# A nanobody against a flavin reductase family protein

Let's begin with the surface the nanobody covers. On our target, a flavin reductase family protein from Streptomyces, strands, a helix and a loop form a small hydrophobic patch bordered by charged side chains.

Here is the target: MSGTRLAATALRADAFRDALARYPAGVVVVTTSCQGRRAAVIIASFTSASLDPPLISYCLKKDSSSGSALIESEWFAVNFLSDSQSDVAAGCSRSDVDRFSVAGVWSTGSHGLPFLEGATVHLMCRRERVIEVGDHFLIVGAVADVRVTENRNPLLCCRRSYAGVEKTMSRNQRTI

And here is the starting nanobody: EVQLVESGGGLVQAGGSLRLSCVASGISISDKLMAWYRQPPGNERDWVATISSYGTSYADSVKGRFTVSRDNAKNTLYLQMNSLEPEDTATYYCWDARRLIWGQGTLVTVSS

Structure prediction before any mutation:
């Protein structure tokens, strides 16, 4: 019975991936420290989840090579990359090297968390909930601290390329 | 107060089978998200299998060889491991998503 329904609901994996790649997303690196080991995972699925209480979420592949540290550790940092940090994004995508040694300057903060110098925003988060969503876990984090660095433009990801913000449009309110 | 205790690890020849158990106390495992992870010597923990109200899922490296299940009466999660390979050598951990806790692990060694 299951085989006959696949034709009606079949979706080519490459078609789906190609469609998703066209969605512009901010680039973040999620970091943690687990028993003296640092881990970094590049994430394009970051979003806010709640203002009160302050919650964020991201999706982590179940089979992520670095992701088990994010399941093991209670605390994690979210580092919003600036448009000058595409080398950090490229370095954090590699599995064959120490991601902290190939690019970026990292400091150690509360709970041993790695924080990326030059990021536009740093969030310090406590993992609060893990929800299964297909081949990923949806991670909900409670935000305990925020640092915003002024005058830095974000790094974006779209069409499998990194980009910056080149043009902004004013939002105008008109009084009548 | 909430504990997970793994058992059933040991030495087995390639091609053999083992069944791991994870006994939970202080929490019911019925229809809740739980997982098995494994940590090969000198490596990071890797996801192996998940069981939840949505069913079961498996890492590609174990699909078709491993089966996760649970016995609600014994409050015990199982991992049946068949056709074991040397690459399956690791400490196996049980994980509970609600309390975000791990067991202490059970060592599986697969000899060639």
């Amino acid at each position: 019975m299951s085989g006959t329904r696949l034709a009606a609901t079949a979706l080519r994996a490459d078609a789906f991936r190609d469609a998703l790649a066209r969605y512009p997303a901010g680039v973040v690196v999620v970091t943690t420290s687990c028993q003296g080991r640092r881990a970094a995972v590049i994430i394009a699925s970051f979003t806010s989840a709640s203002l009160d209480p302050p919650l964020i979420s991201y999706c982590l592949k179940k089979d992520s090579s670095s992701g088990s540290a994010l399941i093991e550790s209670e605390w994690f940092a979210v580092n919003f990359l600036s448009d000058s940090q595409s080398d950090v994004a490229a370095g954090c995508s590699r599995s064959d090297v120490d991601r902290f040694s190939v690019a970026g300057v990292w400091s150690t903060g509360s709970h041993g968390l790695p924080f990326l110098e030059g990021a536009t925003v740093h969030l310090m988060c406590r993992r609060e909930r893990v929800i299964e969503v297909g081949d990923h876990f949806l991670i909900v984090g409670a935000v305990a601290d925020v640092r915003v660095t002024e005058n830095r433009n974000p790094l974006l990801c779209c069409r499998r390329s990194y980009a910056g913000v080149e043009k902004t449009m004013s939002r105008n309110q008109r009084t009548i | 107060e909430v504990q997970l205790v793994e058992s059933g690890g040991g030495l087995v020849q390639a091609g053999g089978s083992l069944r791991l158990s994870c006994v939970a106390s202080g929490i019911s495992i019925s229809d809740k998200l739980m997982a098995w992870y494994r940590q090969p010597p000198g490596n990071e923990r890797d996801w192996v299998a998940t069981i939840s109200s949505y069913g079961t899922s498996y890492a590609d490296s174990v699909k078709g060889r491993f089966t996760v299940s649970r016995d609600n009466a014994k409050n015990t999660l199982y991992l049946q491991m068949n056709s074991l390979e040397p690459e399956d050598t690791a400490t196996y951990y049980c994980w509970d998503a609600r309390r975000l806790i791990w067991g202490q692990g059970t060592l599986v060694t697969v000899s060639s």

Every structure we discuss is computed rather than measured, so every effect on binding is a prediction too. Numbering runs sequentially along each chain, without an antibody scheme.

The patch consists of the target's Ile71, Val130 and Phe137, and the binder's Trp95 lies across it, flanked by Leu33, Leu100 and Trp102. Around the rim, the binder's Glu44 and Arg45 form salt bridges with target Arg37 and Glu72, while its Ser52 and Ser57 hydrogen-bond to target Glu132 and Lys62, respectively. The binder's Trp47 rests against the loop.

## A97G/R98N

The A97G/R98N variant is a keeper, predicted to bind the target better, and it becomes the running best. Both swaps are in CDR3. Gly97 only grazes the target's Val130, as alanine does, and position 98 has no lasting contact either way. The contacts don't explain the gain, though glycine may let the loop settle more easily.

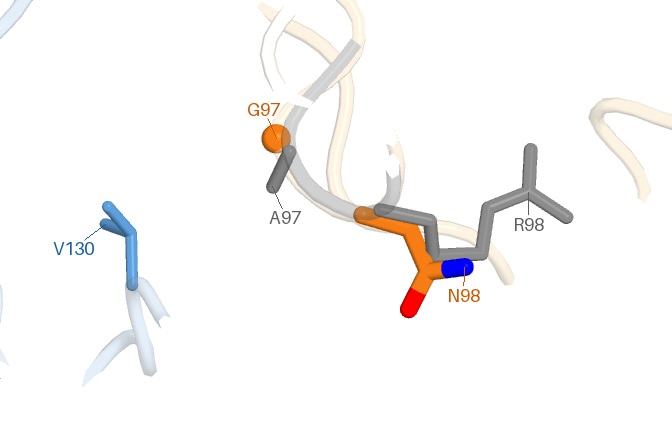
A97G/R98N near target Val130, with old side chains in gray, new ones in orange and the target in blue. Each close-up shows one of several predicted models, with close polar atoms joined by dashes; the discussion ignores those that don't recur across predictions.

## L33F/G97M

Under L33F/G97M, the interface is expected to become much weaker. In CDR1, Phe33 keeps leucine's contacts with target Glu132 and Phe137 and adds Val130 and Ile131. Met97 reaches target Ile71, Phe137 and Arg127. But the binder's Trp95 loses its hold on Val130 and Phe137, so the added bulk may be crowding it off the patch.

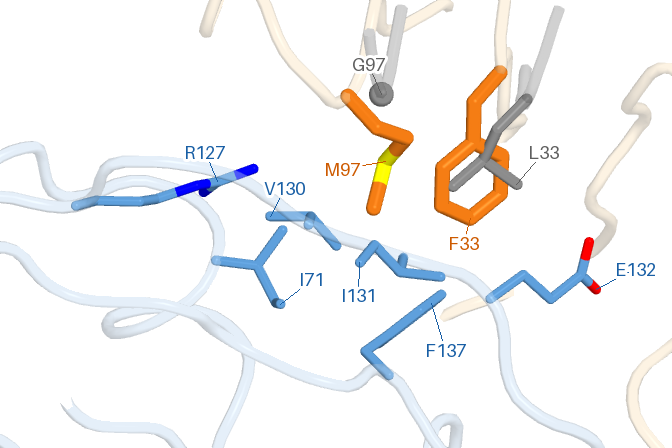
L33F/G97M among target Ile71, Arg127, Val130, Ile131, Glu132 and Phe137.

## K32N

K32N in the nanobody gives a predicted better binder than the running best, and we carry it forward. Neither lysine nor asparagine at this CDR1 position holds on to the target. Removing a positive charge might help indirectly, but the contacts offer no explanation.

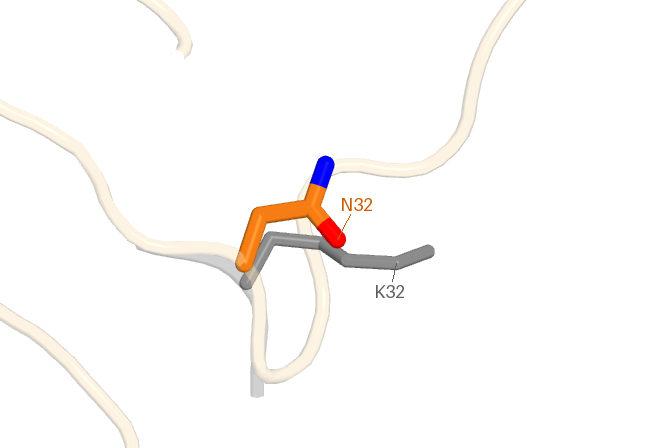
K32N, with no target residue close enough to be drawn.

## T50I/L100S

With T50I/L100S, the modelled binder appears to bind far less tightly. In the running best, Thr50 in CDR2 brushes target Lys62, Glu132 and Phe137, while Leu100 in CDR3 leans on target Arg127 and Val130. The new design cannot be placed reliably, so its contacts are unknown. It may suffer from a greasy side chain beside charges, from losing leucine's packing, or both.

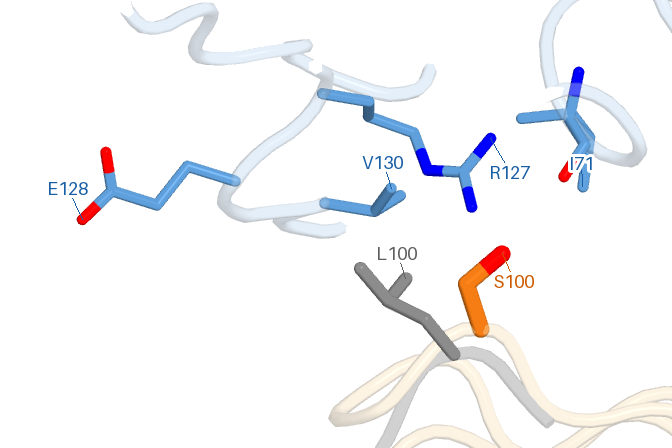
L100S laid onto the earlier design's pose, near target Ile71, Arg127, Glu128 and Val130.

## N32K/L33F

Now take N32K/L33F, which sharply weakens predicted affinity. The restored Lys32 still makes no steady contact, and Phe33 adds target Val130 to Glu132 and Phe137. Undoing the helpful swap at 32 presumably costs something. Phe33 has also now appeared in two poor designs, suggesting that the ring fits badly despite touching more.

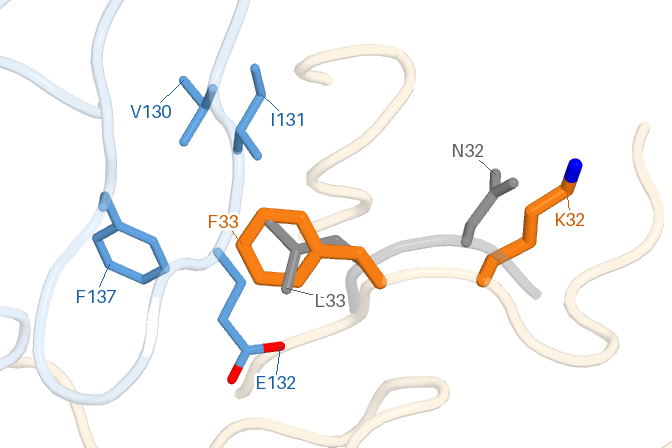
N32K/L33F beside target Val130, Ile131, Glu132 and Phe137.

## W95K/L100Y

The W95K/L100Y variant is one to drop, with far worse computed binding and no dependable pose. These CDR3 swaps remove the tryptophan covering target Ile71, Val130 and Phe137 and the leucine against Arg127 and Val130. Burying lysine's charge on a hydrophobic patch should be costly, but this design cannot separate the two effects.

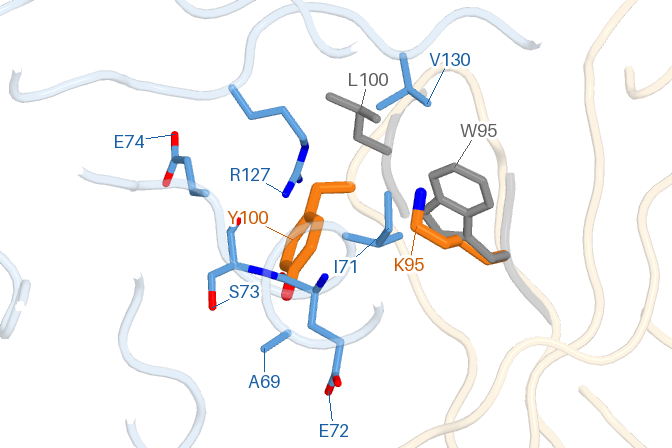
W95K/L100Y laid onto the earlier design's pose, near target residues including Ile71, Glu72, Arg127 and Val130.

## L100Y

Under L100Y alone, the interface is predicted to become much weaker. Yet tyrosine keeps leucine's contacts with target Arg127 and Val130, adds Arg129, and hydrogen-bonds to the backbone of Glu128 and Val130. Those contacts don't account for the loss. Remember that a new hydrogen bond usually replaces one to water, so it need not be a net gain.

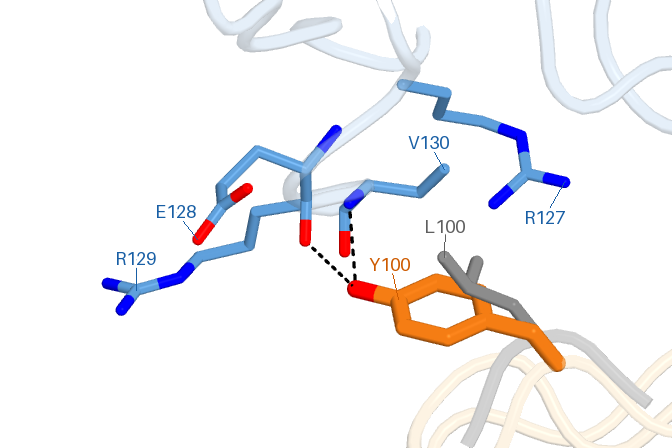
L100Y against target Arg127, Glu128, Arg129 and Val130.

## L33P

L33P in the binder is expected to leave it far poorer than the running best. Leucine sits against target Glu132 and Phe137, whereas the proline design finds no convincing position. Proline has less reach, lacks a backbone NH and restricts the chain, so it could disturb both the packing and the shape of CDR1.

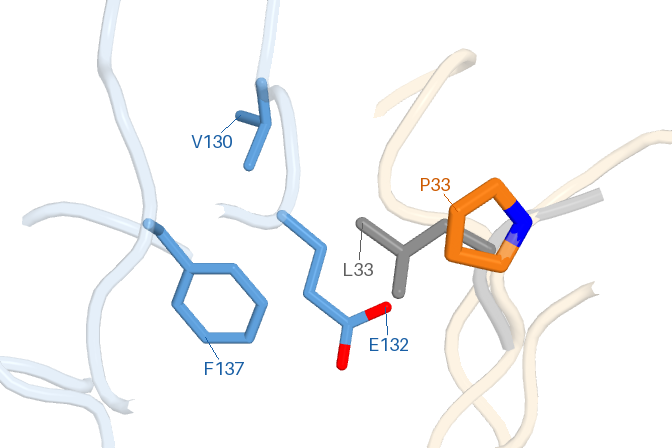
L33P laid onto the earlier design's pose, beside target Val130, Glu132 and Phe137.

## L33D/T50R

With L33D/T50R, the binder appears in the predictions to hold far less tightly, and its placement becomes uncertain. Aspartate puts a negative charge where leucine meets target Glu132 and Phe137. Arginine puts a long, positive side chain where threonine skims target Lys62. Either could bring like charges together.

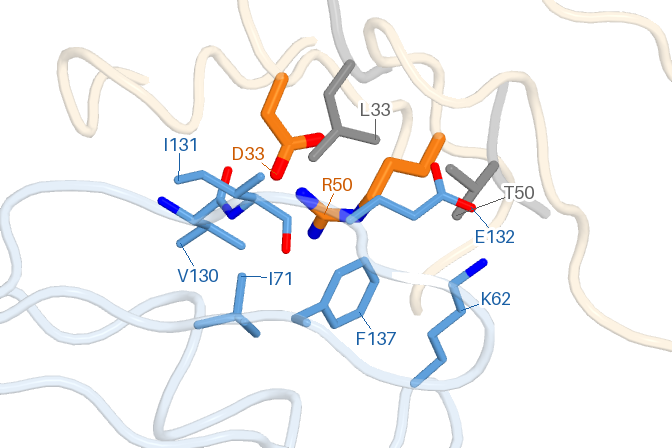
L33D/T50R with target residues including Lys62, Glu132 and Phe137.

## S52Q/G97L

Consider S52Q/G97L, which weakens computed affinity. In CDR2, Gln52 keeps serine's hydrogen bond to target Glu132 and also presses against it. Where glycine only grazes target Val130, Leu97 meets Phe137 and makes a backbone hydrogen bond to Arg127.

Other contacts form too, but the binder's Leu33 loses target Phe137, and its Arg45 loses the salt bridge to target Glu72. The larger side chains may shift the interface at the expense of more useful contacts.

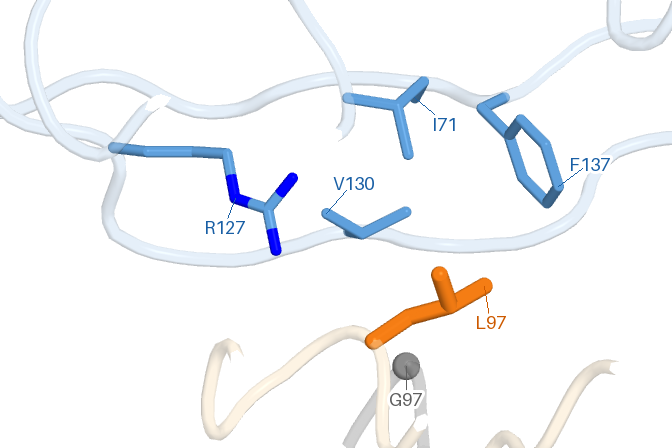
G97L among target Ile71, Arg127, Val130 and Phe137.

## T50K/W95I

We drop the T50K/W95I variant, which is predicted to bind far worse and has no trustworthy pose. Isoleucine is hydrophobic, but probably too small to span target Ile71, Val130 and Phe137 as tryptophan does. Lysine, replacing the lightly engaged Thr50, may also be repelled by the target's Lys62.

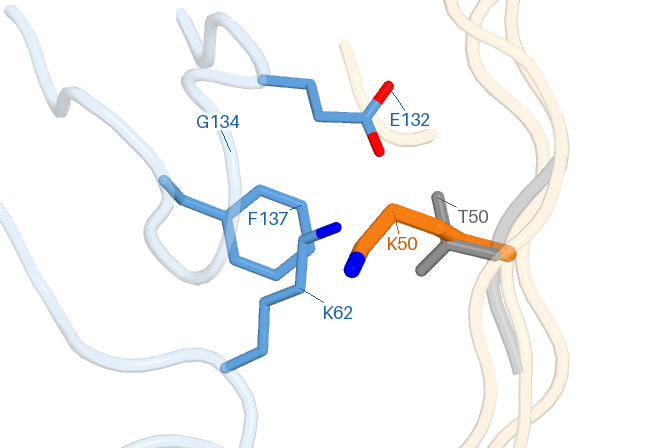
T50K laid onto the earlier design's pose, near target Lys62, Glu132, Gly134 and Phe137.

## L33V/W95I

Under L33V/W95I, we get a much weaker modelled interface, with no clear docking position. Leu33 and Trp95 both lie against the target's Phe137, and both give way to smaller, beta-branched residues. The chemistry stays hydrophobic, which suggests that size and shape matter at one or both positions.

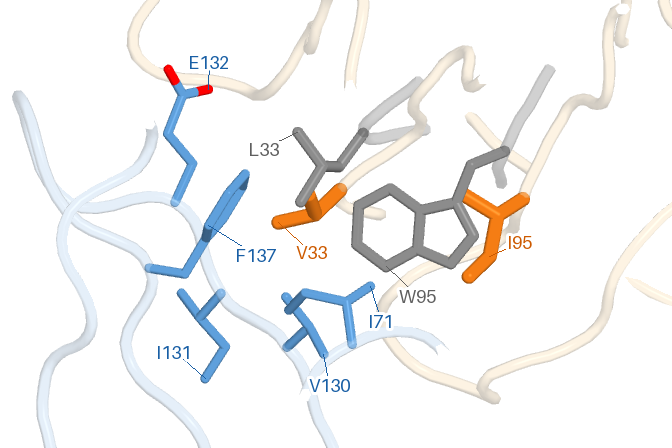
L33V/W95I with target Ile71, Val130, Ile131, Glu132 and Phe137.

## T50N/Y54H

T50N/Y54H in CDR2 makes a predicted better binder than the running best, so both swaps stay. Where threonine only brushes the target, Asn50 hydrogen-bonds to its Lys62 and Glu132. An amide suits that pair, since its oxygen can accept from lysine while its nitrogen donates to glutamate.

The binder's Trp47 also gains contact with target Phe137, while His54, like tyrosine, scarcely reaches Glu132. Asn50 is the tempting explanation, but neither swap is tested alone.

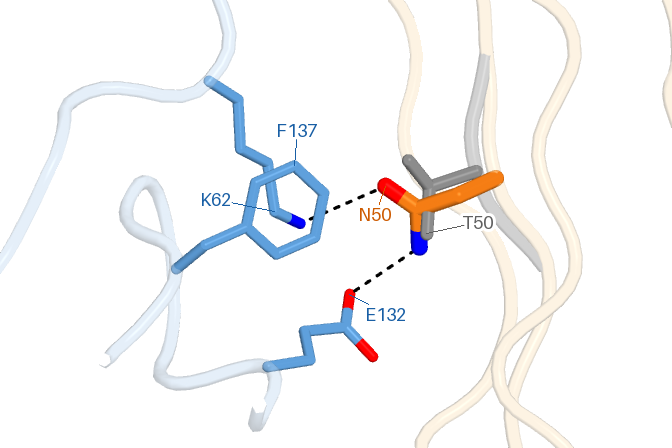
T50N beside target Lys62, Glu132 and Phe137.

## S52R/G97A

With S52R/G97A, the binder is computed to bind far less tightly than our new running best, and no reliable pose emerges. You might expect arginine to pair with target Glu132, but it may be too long for the space where serine makes its hydrogen bond. Ala97 restores the starting residue near target Val130 and could share the blame.

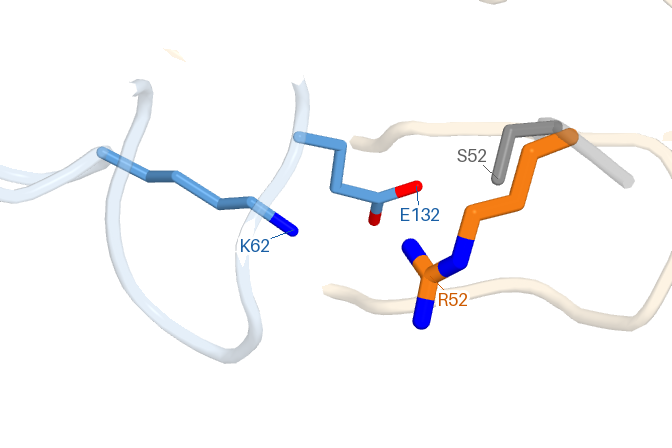
S52R laid onto the earlier design's pose, near target Lys62 and Glu132.

## N50R/H54K

As for N50R/H54K, it greatly weakens predicted affinity and leaves the pose unresolved. Both swaps put positive charge at positions near the target's Glu132. Arginine, however, cannot accept a hydrogen bond from target Lys62 as Asn50 does, and may repel it. What lysine does in place of the marginal His54 is unclear.

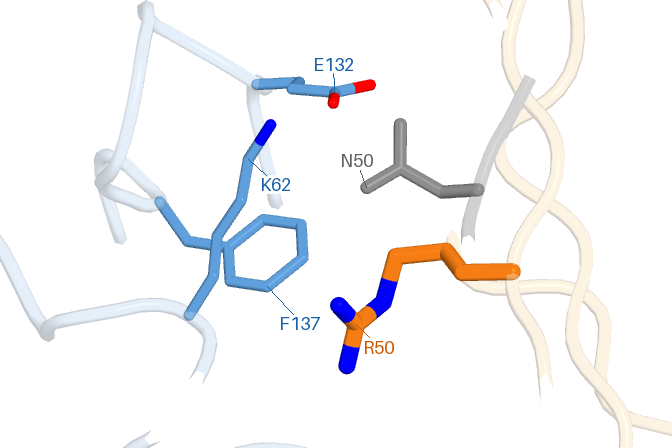
N50R with target Lys62, Glu132 and Phe137.

## S52D/S57R

The S52D/S57R variant is set aside, as it is expected to bind far worse. Arg57 gains a salt bridge to target Glu132 and a hydrogen bond to the backbone of Gly134. But each serine's former partner now faces a like charge: target Glu132 meets Asp52, and target Lys62 meets Arg57. The binder's Asn50 also loses its bond to Glu132. These costs plausibly outweigh the gains.

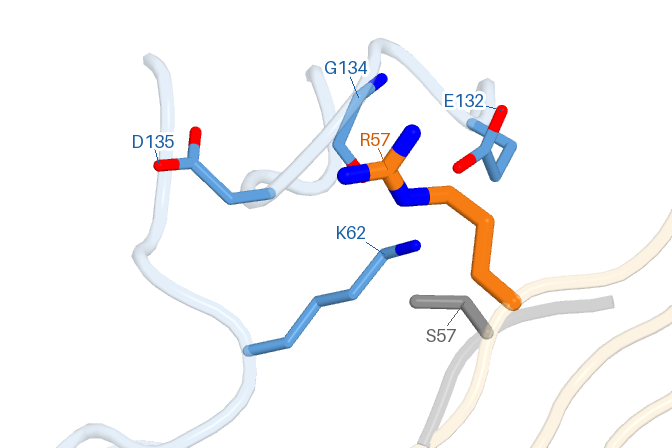
S57R among target Lys62, Glu132, Gly134 and Asp135.

## S52F

Under S52F, the predicted interface becomes much weaker, and the binder cannot be positioned with confidence. Phenylalanine has no hydroxyl to preserve serine's hydrogen bond with target Glu132. That loss, the bulk of the ring, or both probably explain the result.

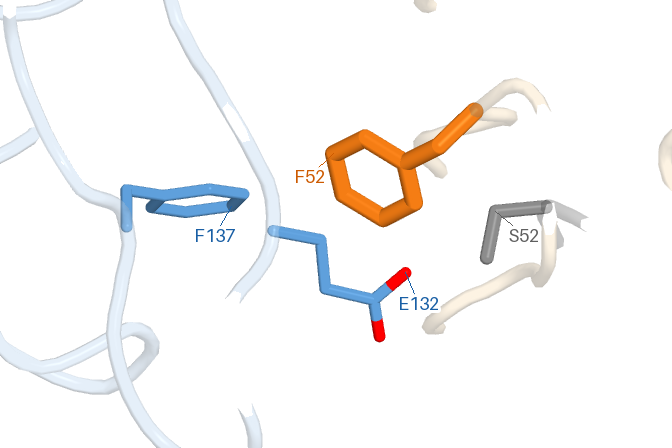
S52F with target Glu132 and Phe137.

## K32N/T50N/Y54H/A97G/R98N together

The best design overall carries these five swaps. It is predicted to bind far better than the starting nanobody, and its interface is modelled with confidence.

Here is its sequence: EVQLVESGGGLVQAGGSLRLSCVASGISISDNLMAWYRQPPGNERDWVANISSHGTSYADSVKGRFTVSRDNAKNTLYLQMNSLEPEDTATYYCWDGNRLIWGQGTLVTVSS

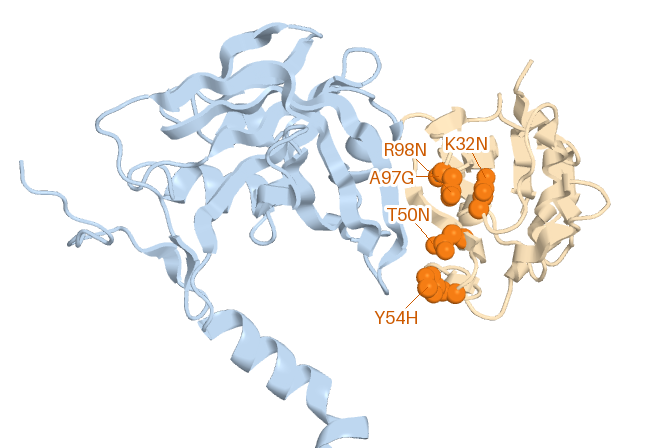
The whole final complex, with the target in pale blue, the binder in pale orange and the side chains that differ from the start as orange spheres.

So what does this target want? At the centre, the predictions favor a broad aromatic side chain, the binder's Trp95, across target Ile71, Val130 and Phe137, with medium-sized leucines at binder positions 33 and 100. Every design that changes one of these fares much worse. The framework's Glu44, Arg45, Trp47 and Trp102 supply salt bridges and packing, though no swap tests them.

At the target's Lys62 and Glu132, the predictions favor compact, neutral hydrogen-bonding residues: the binder's Asn50, Ser52 and Ser57. They also favor its Asn32 and, along with their companion swaps, Gly97, Asn98 and His54, for reasons the contacts leave open.

The predictions argue against aromatic rings in place of the leucines, a smaller residue at binder position 95, bulk at 52 or 97, and added charge facing the target's Lys62 and Glu132, although much of that evidence comes from paired swaps. They favor preserving the hydrophobic centre and meeting that charged pair with small, uncharged polar side chains.